# Design review: a minibinder against a bacterial DUF1579 domain-containing protein

Target sequence: MNLFTAIRPMRLWLFLALFGLAGPAWSGSANDFDFWLGQWNLTWGSDGQATNQVSRILDEQVILEQFDARPGDQLAGMSVTVYDAKADQWKQTWVDNTGAYLDFTGGLAPDGSMELFRPAQTAEGQPMLQRMVWYNIRPNSLDWNWERSTDGGASWQTVWKIHYERQPDGR

Starting binder sequence: MKEKIVKILKYLQVSLAYGLGLEYLKVKRREKDKKKREKLQKEFKEFMKDFNEFFKELIEEVEK

A model of the two together, with the target as the first chain:
């Protein structure tokens, strides 16, 4: 095989050039996650249950999440989330009682959904992305998916779907 | 020697795919025009197919 003819490096540079061209752009803000603040009852499947407490801490600069699916499920975790205005990007770190440590970046999409992404690999070592997506966002309810992509985020497979309902007195 | 080269190529493939994917998602997220976002998705999907095939062929060539 001739490596020069099998490789399309110009297509890579073309995509980088297209992605780098300036034009009218949508930008995020530090308030983009305000819909998520409060106390939530979470459900999934036929009997999955958890709570999620989401609040601002550290002079309102950090969003703290405290998730607990015990005793029905064993998972409990927390996250901290910040808006990096310089990069126009949201960032989150998640940790949990299995010892997981996950970092995400992303932001609010034009369709009103919120998306956070991280790199991963398949069991075969191939590139994969994982994402959280908040969608169907209403004042007292929303949906959230954990998803994976093996095509760089062009398409996504849902792995876990959670429904959020705001607690009656959980602002 | 060739085991080390294959490890380097796999590392590069994963690292580049991560960066390209995140940049694509950032650009798409900021594009207000739905038709342009759909065109970007189609073109990026084709690009990632070619990108992954390139690394597959390169790794196979080294392993011969």
């Amino acid at each position: 095989m001739n490596l020069f003819t099998a490789i399309r490096p110009m297509r890579l540079w073309l995509f980088l050039a297209l992605f780098g061209l300036a034009g009218p752009a949508w930008s995020g803000s530090a308030n983009d996650f305000d819909f998520w603040l409060g106390q939530w009852n979470l459900t999934w499947g036929s009997d999955g249950q958890a709570t999620n407490q989401v609040s601002r801490i550290l002079d309102e600069q950090v969003i703290l999440e405290q998730f607990d699916a015990r005793p029905g499920d064993q998972l409990a975790g927390m996250s901290v989330t910040v808006y990096d205005a310089k990069a126009d990007q949201w960032k989150q770190t998640w940790v949990d009682n299995t010892g997981a440590y996950l970092d995400f970046t992303g932001g609010l999409a034009p369709d009103g959904s919120m998306e956070l992404f991280r790199p991963a690999q398949t069991a075969e070592g191939q590139p994969m992305l994982q994402r959280m997506v908040w969608y169907n966002i209403r004042p007292n309810s929303l949906d959230w998916n954990w998803e994976r992509s093996t095509d760089g985020g062009a398409s996504w497979q849902t792995v876990w779907k959670i429904h959020y309902e705001r607690q009656p007195d959980g602002r | 020697m060739k085991e080390k080269i294959v490890k380097i190529l796999k590392y590069l493939q994963v690292s580049l795919a991560y960066g390209l994917g995140l940049e694509y998602l950032k650009v798409k997220r900021r594009e207000k025009d739905k038709k342009k976002r759909e065109k970007l998705q189609k073109e990026f999907k084709e690009f990632m197919k070619d990108f992954n095939e390139f690394f597959k062929e390169l790794i196979e060539e080294v392993e011969k």

Every structure and binding outcome described here was predicted by computation, and none was measured.

## 1. Lys45Glu

Lys45Glu, in the binder's second helix, ranked lower than the starting design, which remained the current lead. The lysine had rested against target Ala154, whereas the mutant could not be placed reliably on the target. Reversing the charge near target Asp151 may have been unfavorable, although simply losing the lysine's contact could also account for the result.

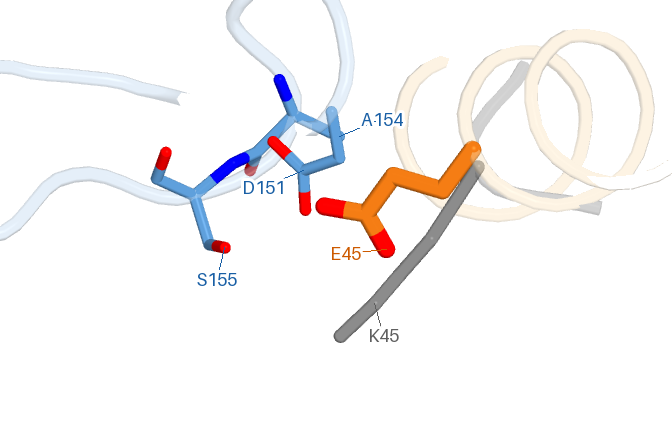
Lys45Glu overlaid on the earlier design's pose, with the old side chain in gray, the new one in orange and target Asp151, Ala154 and Ser155 in blue. These views use one predicted model apiece and draw its polar contacts as dashes; the text follows the consensus of the predictions, so the two can differ.

## 2. Arg29Ile

The first-helix mutation Arg29Ile gave a poorer predicted binder and was dropped. Arginine had lain along the target strand formed by Gly106, Gly107 and Leu108, and with isoleucine no dependable binding mode emerged. A short, branched side chain probably could not cover the same stretch of strand.

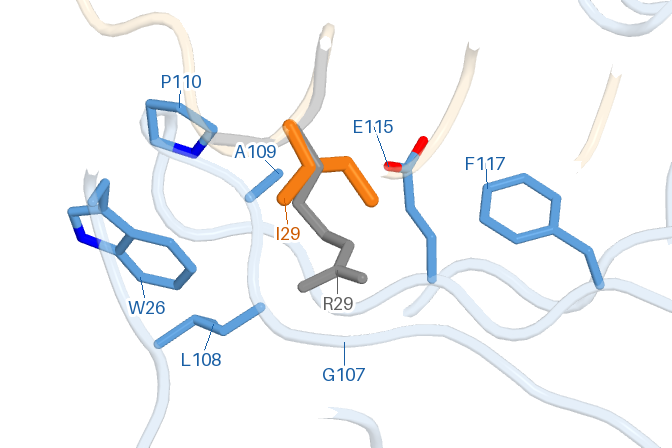
Arg29Ile overlaid on the earlier design's pose, with target Trp26, Gly107, Leu108 and Phe117.

## 3. Val27Tyr

Val27Tyr left the ranking essentially unchanged and was not carried forward. This first-helix valine had made no consistent contact, while tyrosine reached target Gly20 and the binder shifted. Binder Tyr24, Leu40 and Phe44 came against target Trp13, but binder Leu22 and Phe54 left target Phe117 and Ile7, respectively. The gains and losses appeared to cancel.

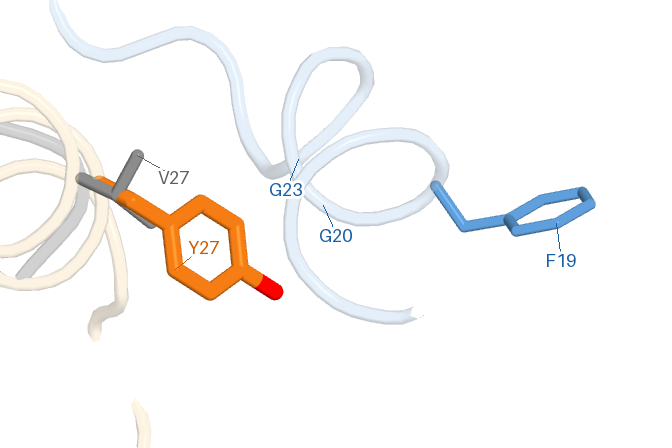
Val27Tyr with target Phe19, Gly20 and Gly23.

## 4. Lys45Val

The predicted effect of Lys45Val was negative, so the starting design stayed in place. Where lysine had met target Ala154, valine left the whole docking arrangement uncertain. Since a neutral replacement also fared poorly, glutamate's negative charge was unlikely to be the full explanation at this position. Lysine's length or positive charge probably mattered.

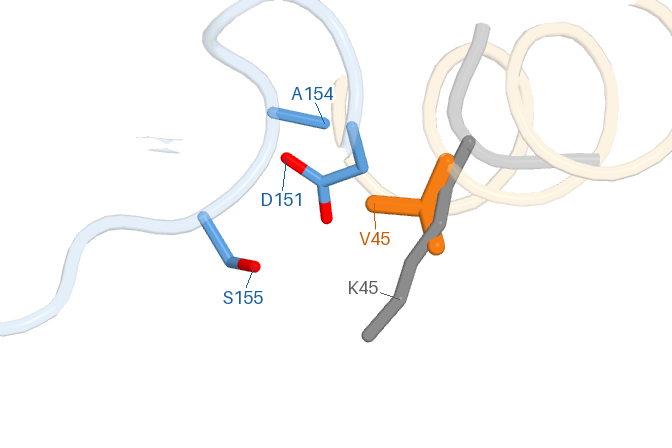
Lys45Val with target Asp151, Ala154 and Ser155.

## 5. Gln13Lys

Gln13Lys, in the first helix, ranked far higher than the starting design and became the current lead. Lysine kept both of glutamine's interactions, a hydrogen bond to target Gln126 and packing against Pro127. Elsewhere, binder Phe44 gained target Leu18, while binder Val14 and Leu22 lost target Gln121 and Phe117, respectively. A charged donor on a longer side chain may suit Gln126 better, but the contacts did not explain so large a gain.

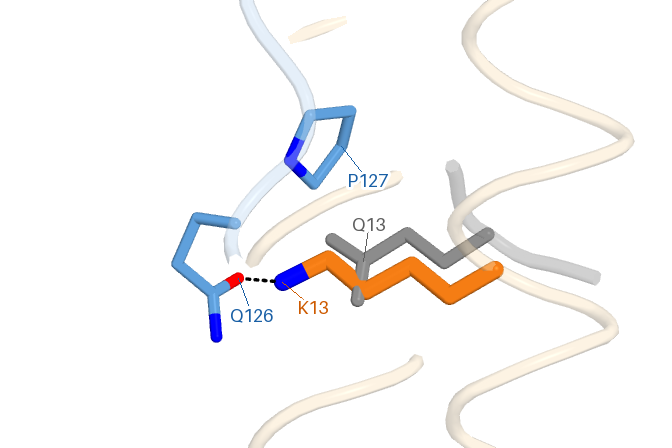
Gln13Lys with target Gln126 and Pro127.

## 6. Arg30Met

Made on the Gln13Lys background, Arg30Met was expected to reduce affinity sharply and was rejected. In the current lead this first-helix arginine only grazed target Ala25 and Trp26, though it had formed a salt bridge with target Asp88 in the starting design. Methionine settled against Ala25, and binder Lys28 came close to target Arg131. Repulsion between those positive charges may have contributed, as may the loss of a possible partner for Asp88.

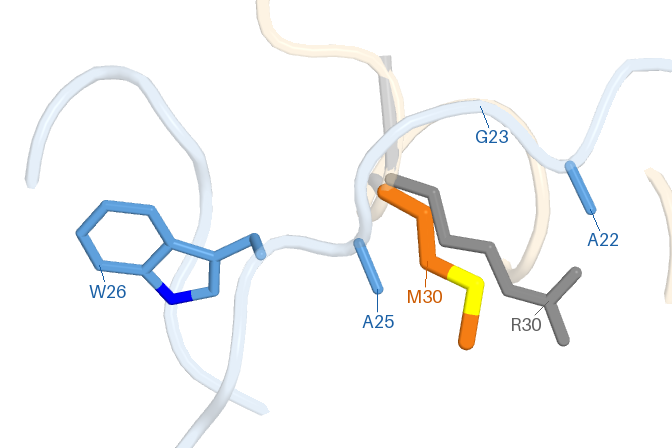
Arg30Met with target Ala22, Gly23, Ala25 and Trp26.

## 7. Asp50Glu

Asp50Glu, in the second helix, had a neutral predicted effect, and aspartate was retained. The aspartate had only brushed target Ala6 in the current lead, whereas the longer glutamate formed a salt bridge with target Arg8. Ion pairs exposed to water often add little net stability, which could be why this one made no difference.

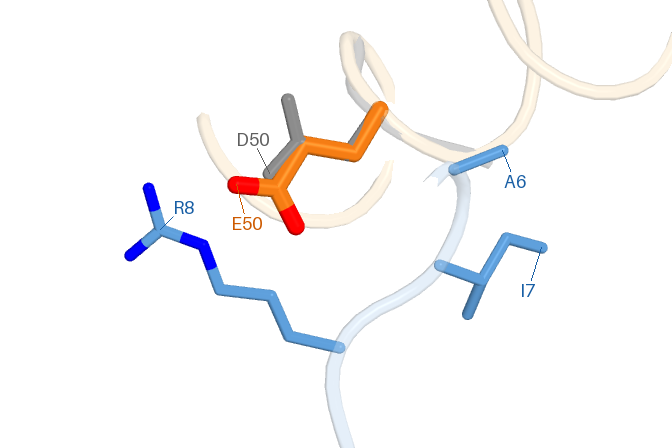
Asp50Glu with target Ala6, Ile7 and Arg8.

## 8. Lys45Gly

The Lys45Gly mutant was a poorer predicted binder than the current lead and was set aside. Removing the side chain left only a marginal contact with target Ala154. Glycine can also loosen a helix, but the simplest reading of glutamate, valine and glycine together was that none could stand in for lysine beside this target loop.

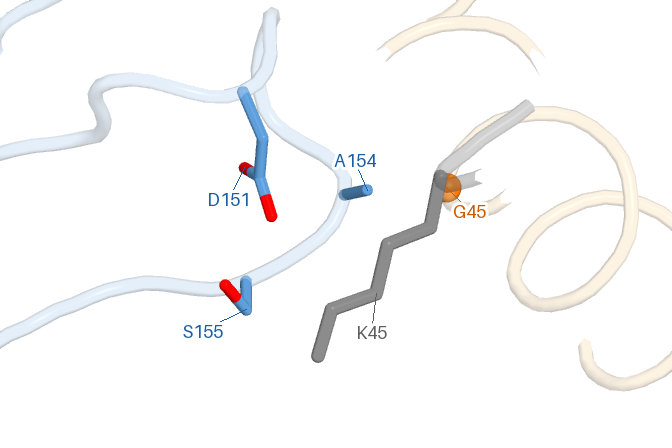
Lys45Gly with target Asp151, Ala154 and Ser155.

## 9. Arg29Tyr

Arg29Tyr ranked far lower and was discarded. The current lead's arginine ran along target Gly106, Gly107 and Leu108, but the tyrosine mutant yielded no trustworthy model of the complex. With both a branched and an aromatic replacement disfavored, the site seemed to depend on arginine's flexible reach or charge, which bulk alone could not supply.

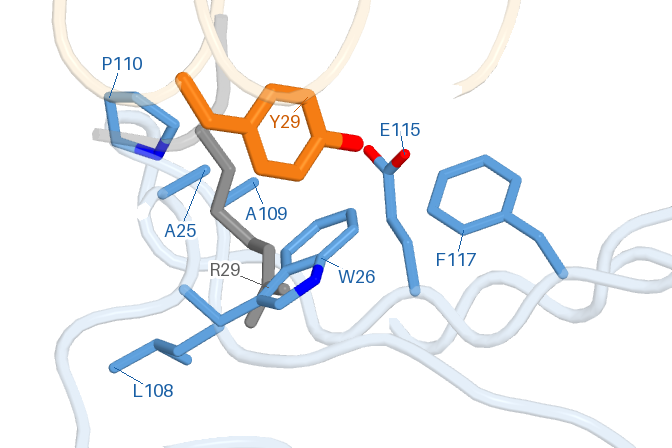
Arg29Tyr with target Trp26, Leu108, Ala109, Pro110 and Phe117.

## 10. Leu20His

Little change in affinity was predicted for Leu20His, and the current lead kept its first-helix leucine. That leucine had touched target Phe19, while histidine found no stable partner. Binder Val27 and Phe44 also lost target Leu18. In exchange, binder Val14 met target Pro127 and binder Arg30 hydrogen-bonded to the backbone of target Ala87. Either these gains compensated, or the lost hydrophobic contacts had been worth little.

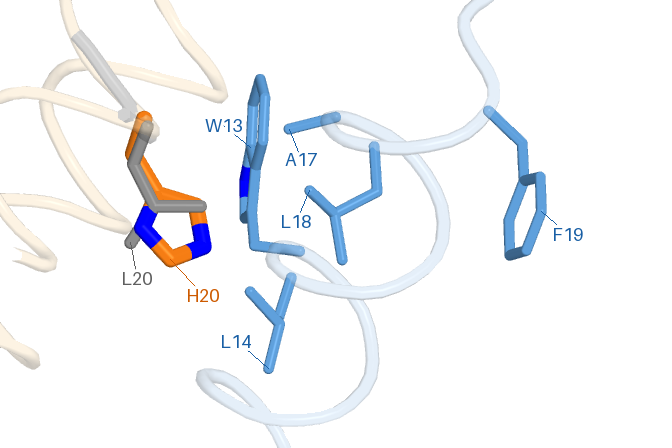
Leu20His with target Trp13, Leu14, Leu18 and Phe19.

## 11. Leu20Trp

Leu20Trp had a negative predicted effect and was not kept. The side chain moved from target Phe19 to target Trp13. As with histidine, binder Val14 gained target Pro127 while binder Val27 and Phe44 lost target Leu18. This time, however, binder Tyr18 also lost its packing with target Ala120, and binder Arg30 gained no hydrogen bond. Accommodating the large indole ring may have disturbed how the first helix sat.

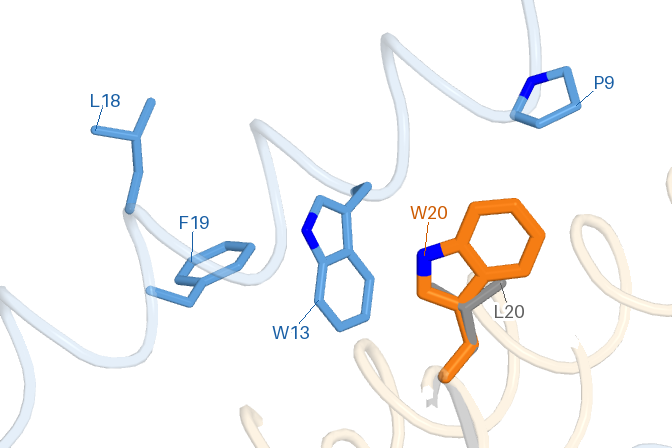
Leu20Trp with target Pro9, Trp13, Leu18 and Phe19.

## 12. Arg37Gln

A much poorer predicted binder resulted from Arg37Gln, leaving the current lead unchanged. Arginine, early in the second helix, had leaned on target Pro110. The mutant's position on the target was too uncertain to interpret. Glutamine is shorter and uncharged, so a loss of either reach or charge could have been responsible.

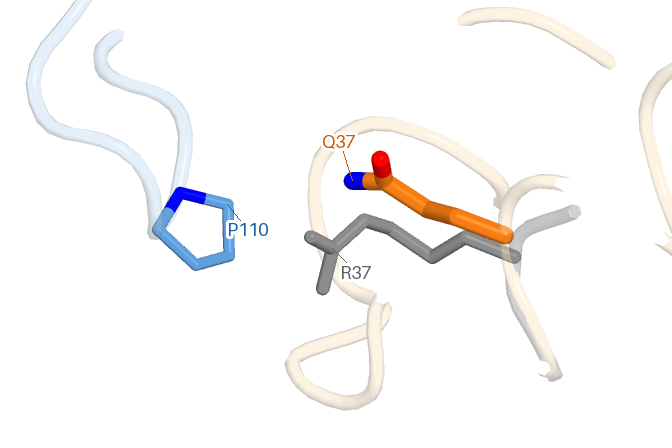
Arg37Gln with target Pro110.

## 13. Phe44His

Phe44His, in the second helix, was expected to enhance affinity and joined Gln13Lys in the current lead. Phenylalanine had contacted target Leu18 and Gly152. Histidine instead hydrogen-bonded to the Gly152 backbone and lay against target Ala154. Binder Val14 gained target Gln121 and Pro127, and binder Leu22 gained target Leu129, while binder Tyr24 and Val27 lost target Ala154 and Leu18, respectively. Glycine leaves a loop's backbone accessible, which plausibly favored a ring able to form a hydrogen bond.

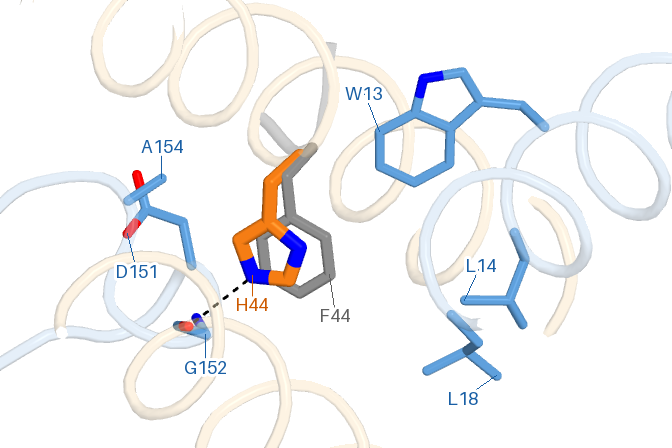
Phe44His with target Leu18, Asp151, Gly152 and Ala154.

## 14. His44Thr

His44Thr ranked lower than Gln13Lys+Phe44His, so histidine stayed. Threonine made no lasting contact, giving up both the hydrogen bond to target Gly152 and the packing with Ala154. Binder Tyr24 returned to target Ala154, and binder Val14 lost target Gln121. Polarity alone was apparently insufficient, probably because threonine was too short to reach the loop backbone.

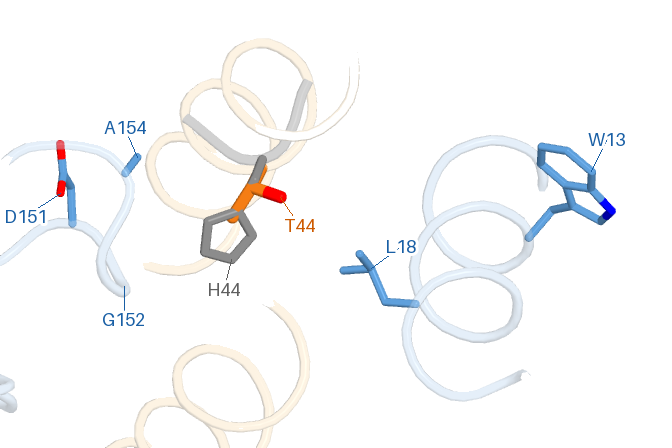
His44Thr with target Leu18, Asp151, Gly152 and Ala154.

## 15. Arg37Val

Arg37Val was expected to reduce affinity and was not adopted. Valine did not maintain arginine's contact with target Pro110. Binder Lys32 took up that proline and binder Arg29 reached target Ala109, but binder Lys28 approached the like-charged target Arg131. Together with the glutamine mutant, this suggested that position 37 needed a long, positively charged side chain.

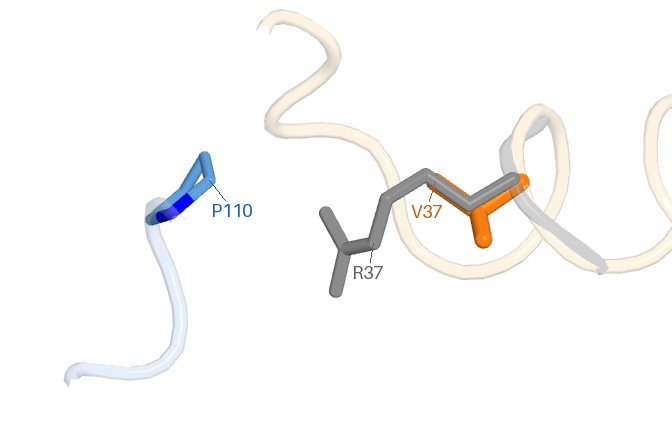
Arg37Val with target Pro110.

## 16. Tyr18Asn

The predicted effect of Tyr18Asn, in the first helix, was strongly positive, and the mutation was added to the current lead. Tyrosine had contacted target Pro119, Ala120 and Pro127 and hydrogen-bonded to the Ala120 backbone. Asparagine kept that bond and both prolines, while adding contact with target Leu129 and a hydrogen bond to the backbone of target Met128.

Binder Val14 also gained target Gln126, and binder Leu22 gained target Pro119. The compact amide, which can both donate and accept hydrogen bonds, seemed to bridge the target strands and let the helix sit closer.

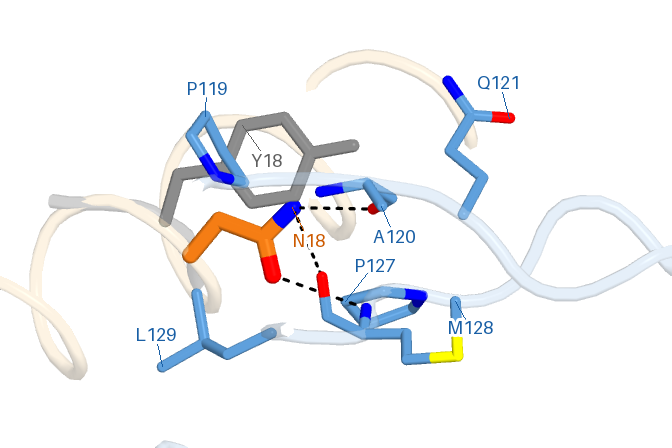
Tyr18Asn with target Pro119, Ala120, Pro127, Met128 and Leu129.

## 17. Asn18Glu

Asn18Glu made a poorer predicted binder, and asparagine was retained. Glutamate touched only target Pro119, losing Pro127, Leu129 and the backbone hydrogen bonds to Ala120 and Met128. Binder Val14 also came away from target Gln126 and Pro127. Glutamate is longer, and its carboxylate cannot donate a hydrogen bond, so it probably could not reproduce the bridge between the strands.

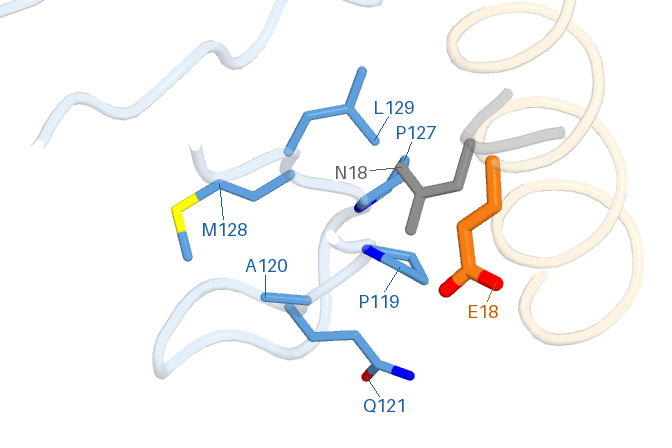
Asn18Glu with target Pro119, Ala120, Pro127, Met128 and Leu129.

## 18. Leu40Phe

Leu40Phe ranked about level with the current lead and was left out. Neither residue at this second-helix position engaged the target consistently, and the only addition was packing between binder Gln41 and target Ala154. The result was consistent with swapping one hydrophobic side chain for another outside the main interface.

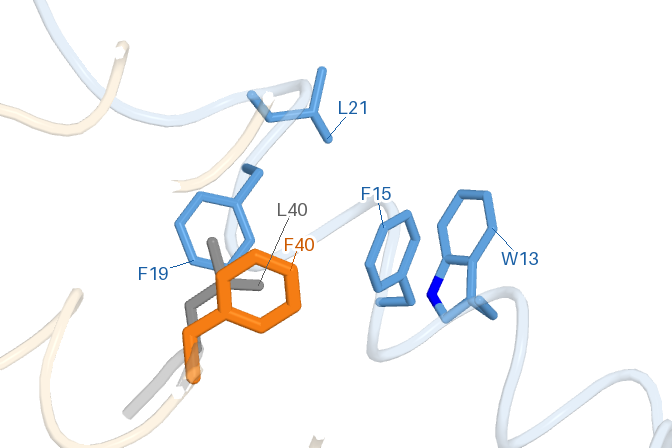
Leu40Phe with target Trp13, Phe15, Phe19 and Leu21.

## The final design

The best design overall was Gln13Lys+Tyr18Asn+Phe44His. It ranked far higher than the starting design, and its interface was predicted with confidence.

Final binder sequence: MKEKIVKILKYLKVSLANGLGLEYLKVKRREKDKKKREKLQKEHKEFMKDFNEFFKELIEEVEK

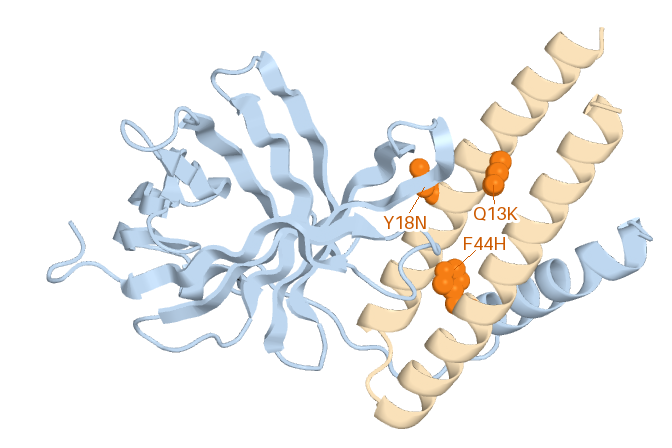
The whole final complex, with the target in pale blue, the binder in pale orange and the side chains of Gln13Lys+Tyr18Asn+Phe44His as orange spheres.

## What this target wants from a binder

The predictions favored polar side chains sized to reach the target's backbone. Binder Asn18 bonded to target Ala120 and Met128, and binder His44 to target Gly152. Tyrosine or glutamate at 18 and phenylalanine or threonine at 44 all ranked lower. Lysine was strongly preferred to glutamine at binder position 13, beside target Gln126 and Pro127.

They also favored keeping long, basic binder residues: Arg29 along target Gly106 to Leu108, Arg30 paired with target Asp88, Arg37 on target Pro110 and Lys45 on target Ala154. Every replacement tried at these positions removed the positive charge and ranked lower, though charge and shape were never separated.

Hydrophobic packing supported the modelled interface, with binder Val14 and Ala17 on target Pro127, binder Leu22 on target Pro119 and Leu129, and binder Leu25 on target Phe117 and Trp156. These positions were not mutated, so their importance was inferred from contacts alone. The predictions gave no reward for larger side chains at binder positions 27, 40 or 50, and they favored avoiding tryptophan at position 20.